Sequence changes in a nanobody directed at RNA polymerase subunit omega

The target is DNA-directed RNA polymerase subunit omega from Nitrosomonas eutropha.

Target sequence: MARITVEDCLKVIPNRFNMTLAATVRARQISVGSTPMIDAGRDKPIVIALRELAQKKYNENILNTIR

Starting nanobody (VHH), numbered sequentially: QVQLVETGGGLVQTGGSLRLSCKASGRNFIIIKTGWFRQAPGKERDFVAKILIGNGRTTYADSVKGRFTISRDNASNMVYLLMNNLKPEDTAVYYCAAEIIDLDDDNYYYGYNYWGQGTQVTVSS

Computed backbone of the complex, before any changes:
């Protein structure tokens, strides 16, 4: 499997709104210094967050951490 | 390639209503935010409204607050602009724009990186 797909992300978080929000929350964590859970290369934080989600490194429960 | 297509423009009387639709189509993409912009002849393009797709937060230009409503649909990549109490000064070409992550493309640009071709809205006196 060479690429990351929206379908892979939706398998983890089936609601498109919640999936996008979860990736945005994770991207913010990465932006402020959290260590990526994958080999990030030079990807921007939102792309890293989407790749992490497709690899099941987090799930919808990340939304429980926002205020 | 990802495309944005606006529909719903047309001619309407002062005080009337229209609903514009913006459909994003393509293969493998995520939308971060969608906005509406408008351009009247001889004028600069103006911001109208935006919505953050993940949390649904909306922002409106002062000139349309209380009259226009932007919304999103979970089951599709559709965003709508409901325009009520239309005035002649609302006459313009309306453009849908979005910040999109194309998962088949290694490049990502901040801001409104995809634009539709526009739909004409004409409000008669």
């Amino acid at each position: 499997m060479a690429r990351i797909t929206v379908e892979d992300c939706l398998k983890v978080i089936p609601n498109r709104f919640n999936m996008t929000l979860a990736a945005t929350v994770r991207a913010r964590q990465i932006s402020v210094g959290s260590t990526p859970m994958i080999d990030a290369g030079r990807d921007k934080p939102i792309v890293i967050a989407l790749r992490e989600l497709a690899q099941k490194k987090y799930n919808e429960n990340i939304l429980n951490t926002i205020r | 390639q990802v495309q944005l297509v606006e529909t719903g423009g047309g001619l309407v009387q002062t005080g009337g209503s229209l609903r514009l639709s913006c459909k994003a189509s393509g293969r493998n993409f995520i939308i971060i935010k969608t906005g509406w912009f408008r351009q009247a002849p001889g004028k600069e393009r103006d911001f109208v409204a935006k919505i953050l797709i993940g949390n649904g937060r909306t922002t409106y230009a002062d000139s349309v607050k209380g009259r226009f409503t932007i919304s999103r649909d979970n089951a599709s990549n559709m965003v709508y602009l409901l325009m009520n109490n239309l005035k002649p000064e609302d006459t313009a070409v309306y453009y849908c724009a979005a910040e999109i992550i194309d998962l088949d493309d290694d490049n990502y640009y901040y801001g409104y990186n995809y634009w539709g071709q526009g739909t004409q809205v004409t409000v008669s006196s």

All structures and effects on binding described here are computed predictions, not measurements.

1. The first candidate carries L103I and Y108F in CDR3. In the starting design, L103 rests against target T5 and V6, and Y108 against target K44 and I46. Predicted affinity decreases sharply, and the starting design remains the current lead. No reliable binding pose emerges, so the contacts cannot show whether the altered branching or the missing hydroxyl is responsible.

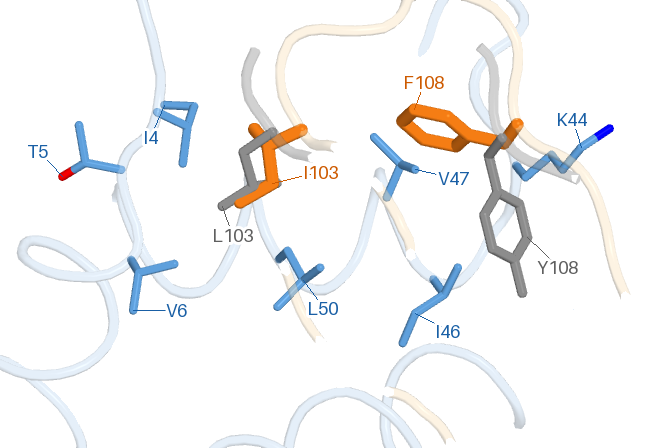
L103I and Y108F overlaid on the starting pose near target T5, V6, K44 and I46, with old side chains gray, new ones orange and target residues blue. Each close-up shows one of several predicted models, with close polar atoms joined by dashes; the text follows the consensus of the predictions, so the two can differ.

2. R27K and I30V in CDR1 are combined with Y109K in CDR3. Binder R27 lies near the like-charged target R3, I30 contacts target V6, M19 and L50, and Y109 has no consistent partner. The candidate is a better predicted binder and becomes the current lead, carrying all three changes forward. Neither lysine engages the target steadily, and V30 retains only target L50. Relief of repulsion from target R3 is a plausible reason, although no change is isolated.

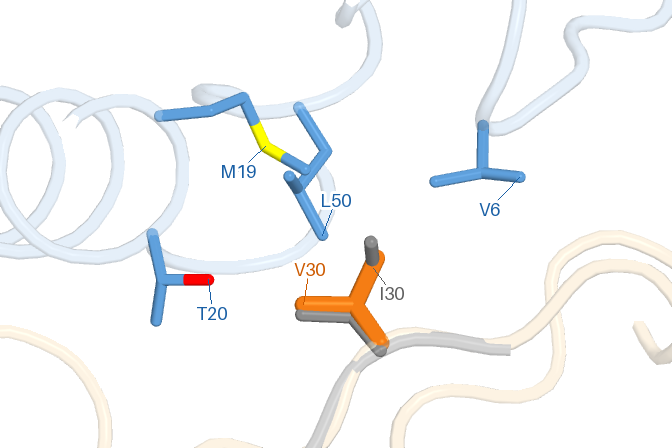
I30V beside target V6, M19, T20 and L50.

3. The next changes are I31T in CDR1, G54Y in CDR2 and Y108F. In the current lead, I31 grazes target T20, G54 skims target F17, T20 and L21, and Y108 lies against target K44, I46 and V47. This candidate underperforms badly in silico. The nanobody adopts a different pose, with T31 just reaching target L21 and F108 on target A27, R28 and S31. Y54 meets target L21, L63 and I66 and hydrogen-bonds to the L63 backbone. A ring in place of glycine may fit the original arrangement poorly.

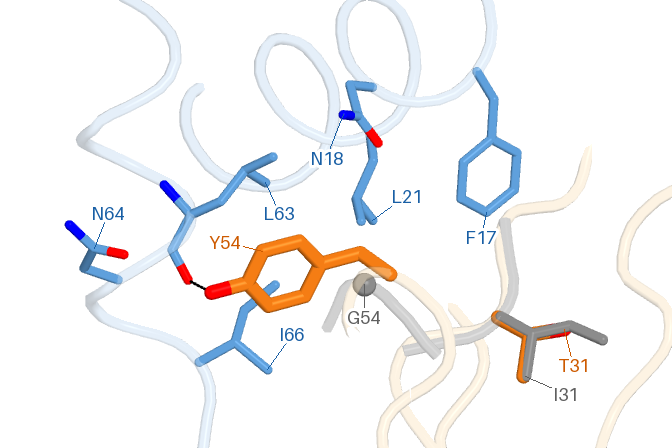
G54Y and I31T near target F17, L21, L63 and I66, with the earlier binder overlaid on the new pose.

4. I31T and G54Y now accompany the reversion V30I. Binder V30 contacts target L50, while I31 and G54 only brush the target helix around T20. The combination is predicted to destabilize the complex substantially. I30 reaches target V6, M19, T20 and L50, T31 still grazes target T20, and Y54 covers target T20, L21 and T24. Y108 gains a backbone hydrogen bond to target K44, but binder I32 and N55 lose target I46 and L21, respectively. The added bulk may create contacts at the expense of more useful ones.

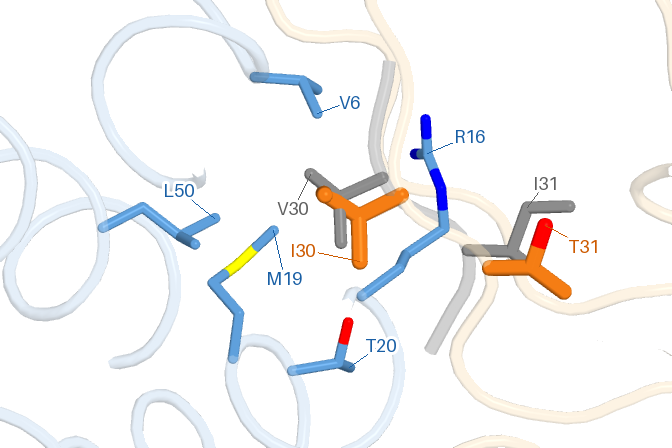
V30I and I31T beside target V6, R16, M19, T20 and L50.

5. This candidate introduces two glutamates, I53E in CDR2 and Y110E in CDR3. Binder I53 leans on target F17, whereas Y110 makes no lasting contact. Predicted affinity increases, and both changes pass into the current lead. E53 forms a salt bridge with target R16 while lying against target F17 and T20, and framework D73 and N74 gain backbone hydrogen bonds to the same arginine. E110 finds no steady partner. The new charge pair is therefore the likelier source of the gain, though a contribution from Y110E cannot be excluded.

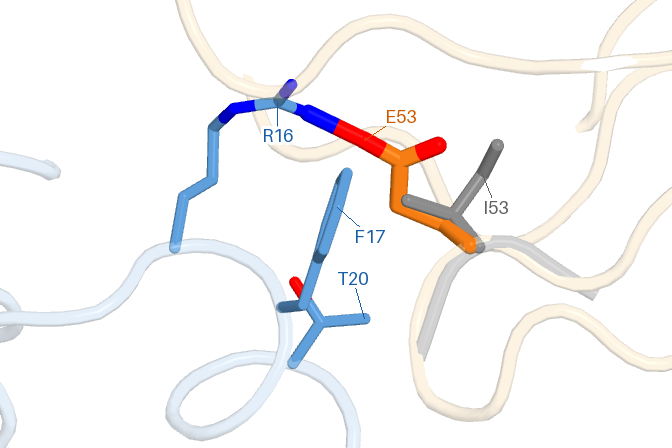
I53E beside target R16, F17 and T20.

6. L103R, D104N and D106N make CDR3 more positive. Binder L103 has a backbone hydrogen bond to target R3 and nestles against target I4, T5 and V6; D104 and D106 lightly touch target R3 and M1, respectively. The result is a much poorer predicted binder that cannot be placed with confidence. Adding an arginine and removing two acidic groups near target R3 probably worsens the charge match and sacrifices nonpolar packing.

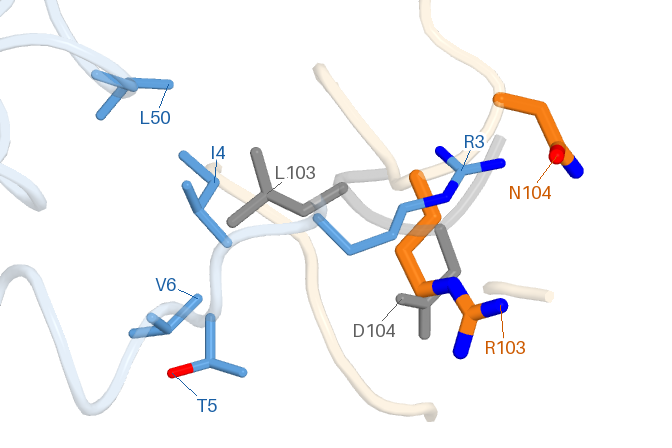
L103R and D104N overlaid on the earlier pose, near target R3, I4, T5 and V6.

7. V30H, L103I and Y108E are tested together. Binder V30 sits against target L50, L103 against the target stretch from R3 to V6, and Y108 against target K44, I46 and V47. A large decrease in predicted affinity follows, and the pose is uncertain. Histidine and glutamate may be too polar for these largely hydrophobic sites, even with target K44 nearby.

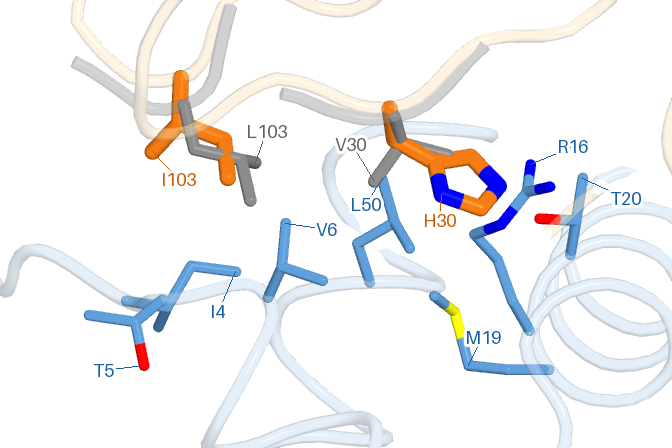
V30H and L103I overlaid on the earlier pose, near target I4, T5, V6, M19 and L50.

8. I101L is paired with Y108F. These CDR3 residues share a target patch, with I101 on I46 and L50, and Y108 on K44, I46 and V47. In silico, the candidate underperforms the current lead by a wide margin. L101 keeps target L50 but trades I46 for V47, and F108 retains only target I46. Since both changes are chemically mild, the patch appears sensitive to exact side-chain shape, the tyrosine hydroxyl, or both.

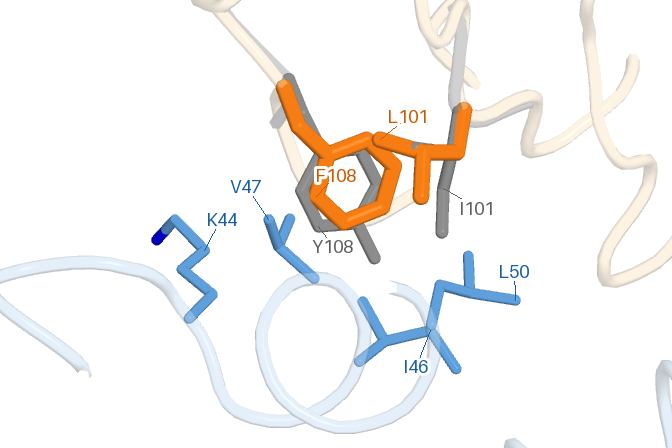
I101L and Y108F beside target K44, I46, V47 and L50.

9. F29Y in CDR1 joins L103D and D105S in CDR3. Binder F29 and D105 make marginal contact with target V6 and R3, respectively, while L103 lies along target I4, T5 and V6. These changes are predicted to destabilize the complex severely, and no dependable pose is found. Aspartate seems a poor substitute for leucine's nonpolar surface despite the nearby target R3, but the other changes may also matter.

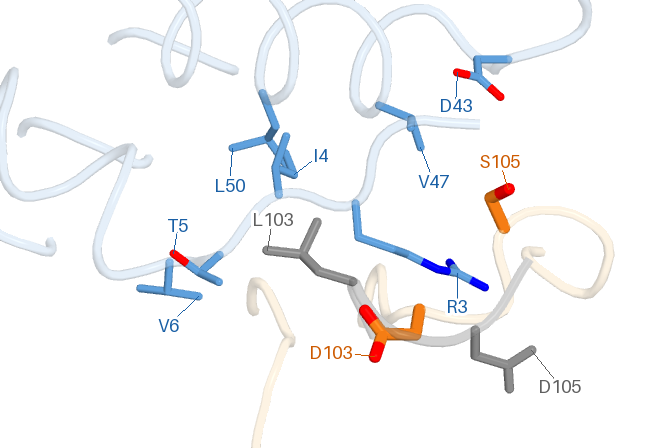
L103D and D105S overlaid on the earlier pose, near target R3, I4, T5 and V6.

10. The reversion E53I comes with G54F and Y108F. In the current lead, E53 pairs with target R16, G54 skirts target F17, T20 and L21, and Y108 covers target K44, I46 and V47. This is a far poorer predicted binder, with no well-defined placement. Isoleucine cannot form the salt bridge, and a ring at binder position 54 may crowd the target helix; neither effect can be separated from Y108F.

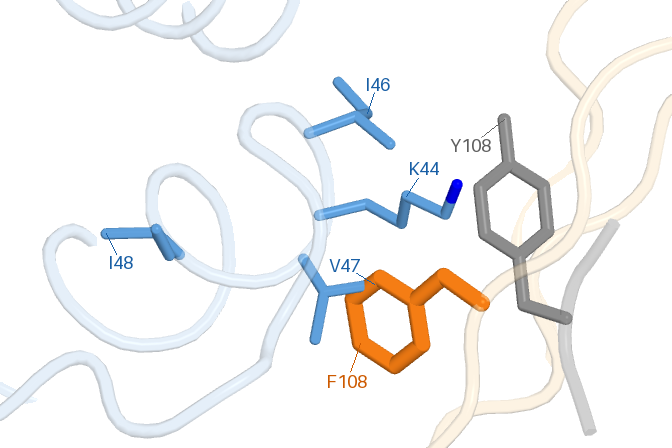
Y108F overlaid on the earlier pose, near target K44, I46, V47 and I48.

11. V30I, E53L and G54Y place larger or less polar side chains in CDR1 and CDR2. Binder V30 touches target L50, E53 engages target R16, F17 and T20, and G54 grazes the same helix. Predicted affinity decreases steeply. I30 and Y54 make the same contacts as in candidate 4, but L53 scarcely reaches target F17. The salt bridge disappears, along with the backbone hydrogen bonds from binder D73 and N74 to target R16 and the contact of binder I32 with target I46. The extra packing apparently cannot offset these losses.

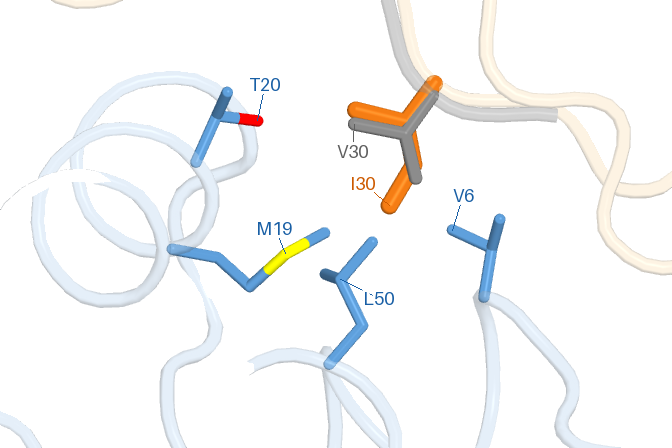
V30I beside target V6, M19, T20 and L50.

12. I101V shortens the side chain resting on target I46 and L50, and Y108R replaces the ring lying on target K44, I46 and V47. The pair underperforms markedly in silico. The pose shifts, with V101 keeping its partners and R108 holding only target V47. Loss of the ring and a like charge near target K44 offer a likely explanation, although the smaller valine could contribute.

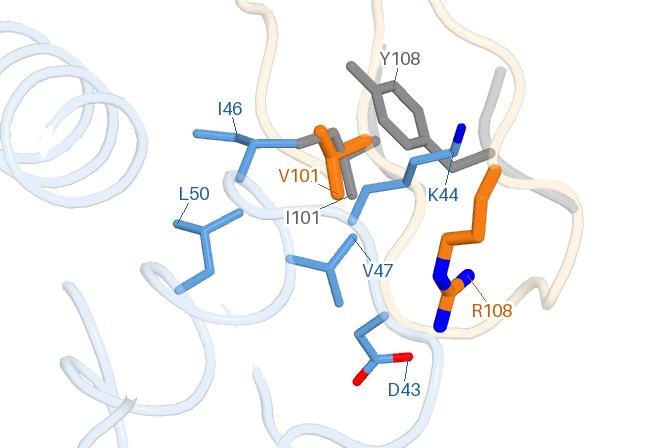
I101V and Y108R beside target D43, K44, I46, V47 and L50.

13. This candidate combines I31K, D105Y and Y108N. Binder I31 and D105 have only glancing contact with target T20 and R3, respectively, whereas Y108 rests on target K44, I46 and V47. Strong destabilization of the complex is predicted. The nanobody takes up another pose, in which K31 brushes target Q29 and T65, N108 brushes target N61, and Y105 has no stable partner. A small, polar asparagine may be unable to hold CDR3 on its original patch.

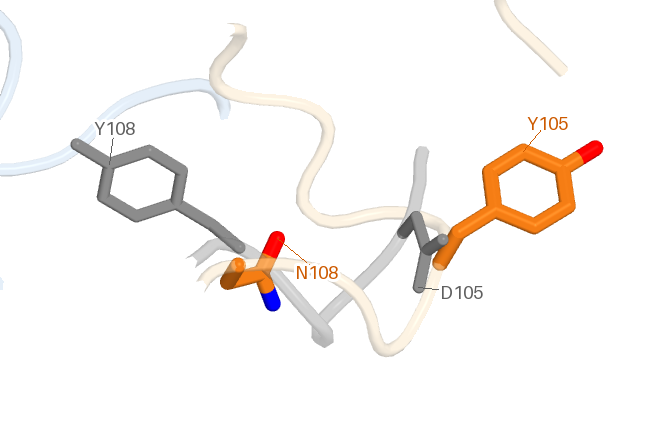
Y108N and D105Y with the earlier binder overlaid on the new pose, and no target residue near enough to draw.

14. G54Y and Y108F are made without any further change. Binder G54 lies at the edge of contact with target F17, T20 and L21, and Y108 meets target K44, I46 and V47. The candidate is a much poorer predicted binder, and its pose is unresolved. Each change has also appeared without the other in poorer predicted binders, so either or both could be responsible.

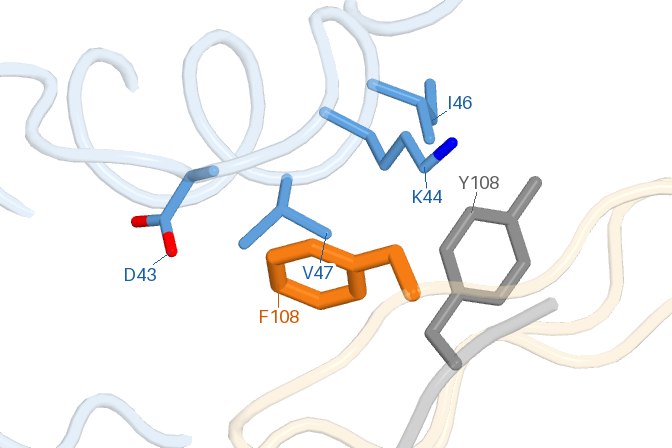
Y108F overlaid on the earlier pose, near target D43, K44, I46 and V47.

15. E53D and G54M are combined with I101L. Binder E53 supplies the salt bridge to target R16, G54 skims the helix bearing it, and I101 contacts target I46 and L50. Predicted affinity decreases greatly, and no trustworthy pose is obtained. Aspartate keeps the charge but may lack the reach, while methionine's bulk and leucine's different branching could each disturb the fit.

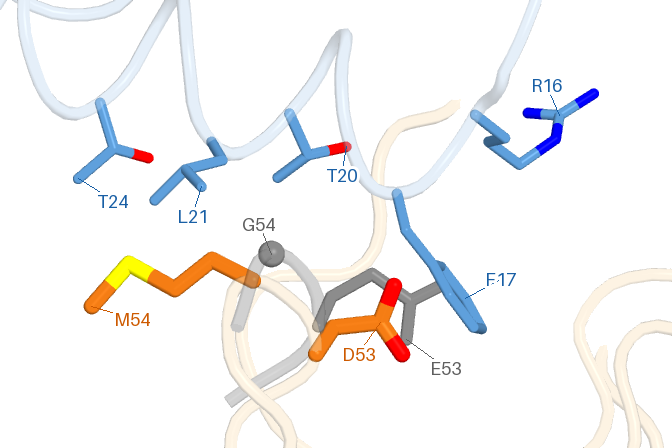
E53D and G54M beside target R16, F17, T20, L21 and T24.

16. L103Q and D104N put neutral amides in CDR3. Binder L103 lies against target I4, T5 and V6 with a backbone hydrogen bond to target R3, which D104 touches lightly. The candidate underperforms heavily in silico and has no reliable pose. Glutamine probably replaces leucine's hydrophobic packing poorly, and losing a negative charge near target R3 may add to the cost.

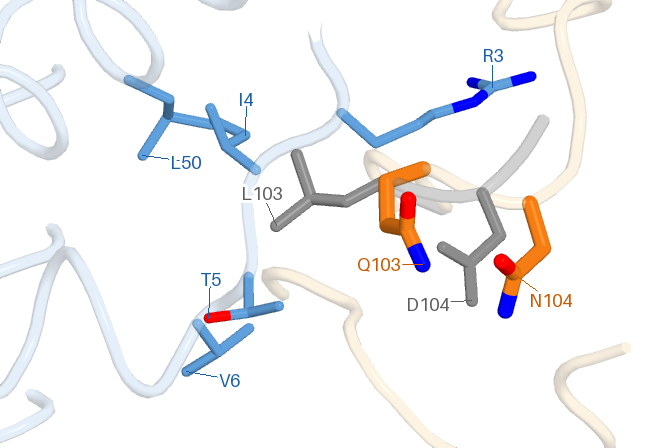
L103Q and D104N overlaid on the earlier pose, near target R3, I4, T5 and V6.

The best design overall is candidate 5, which carries R27K, I30V, I53E, Y109K and Y110E. It is a far better predicted binder than the starting nanobody, and its interface is modelled with confidence.

Final sequence: QVQLVETGGGLVQTGGSLRLSCKASGKNFVIIKTGWFRQAPGKERDFVAKILEGNGRTTYADSVKGRFTISRDNASNMVYLLMNNLKPEDTAVYYCAAEIIDLDDDNYKEGYNYWGQGTQVTVSS

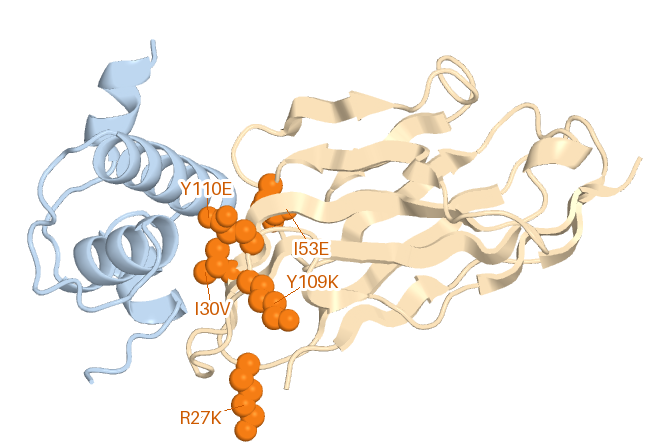
The final complex, with the target pale blue, the binder pale orange and side chains that differ from the start as orange spheres.

The predictions favor a binder that combines a polar grip on target R16 with closely fitted hydrophobic contacts. Glutamate at binder position 53 provides the salt bridge, supported by hydrogen bonds to the same arginine from framework D73, N74, S76 and N77. Nearby, binder R72 and N74 rest on target F17, and binder N55 on target L21. Glycine is favored at position 54, where every bulky replacement appears in a much poorer predicted binder.

On the target patch formed by K44, I46, V47 and L50, the predictions favor the binder's branched aliphatic V30, I32 and I101 together with the aromatic Y108. Along the target's N-terminal stretch, they favor leucine at binder position 103, accompanied by hydrogen bonds from binder N28 to the backbone of target I4 and V6. They disfavor more positive charge near target R3, added bulk at binder position 54, and even the conservative replacements tried at positions 53, 101, 103 and 108. Because every candidate carries several changes, these preferences for individual positions remain inferences.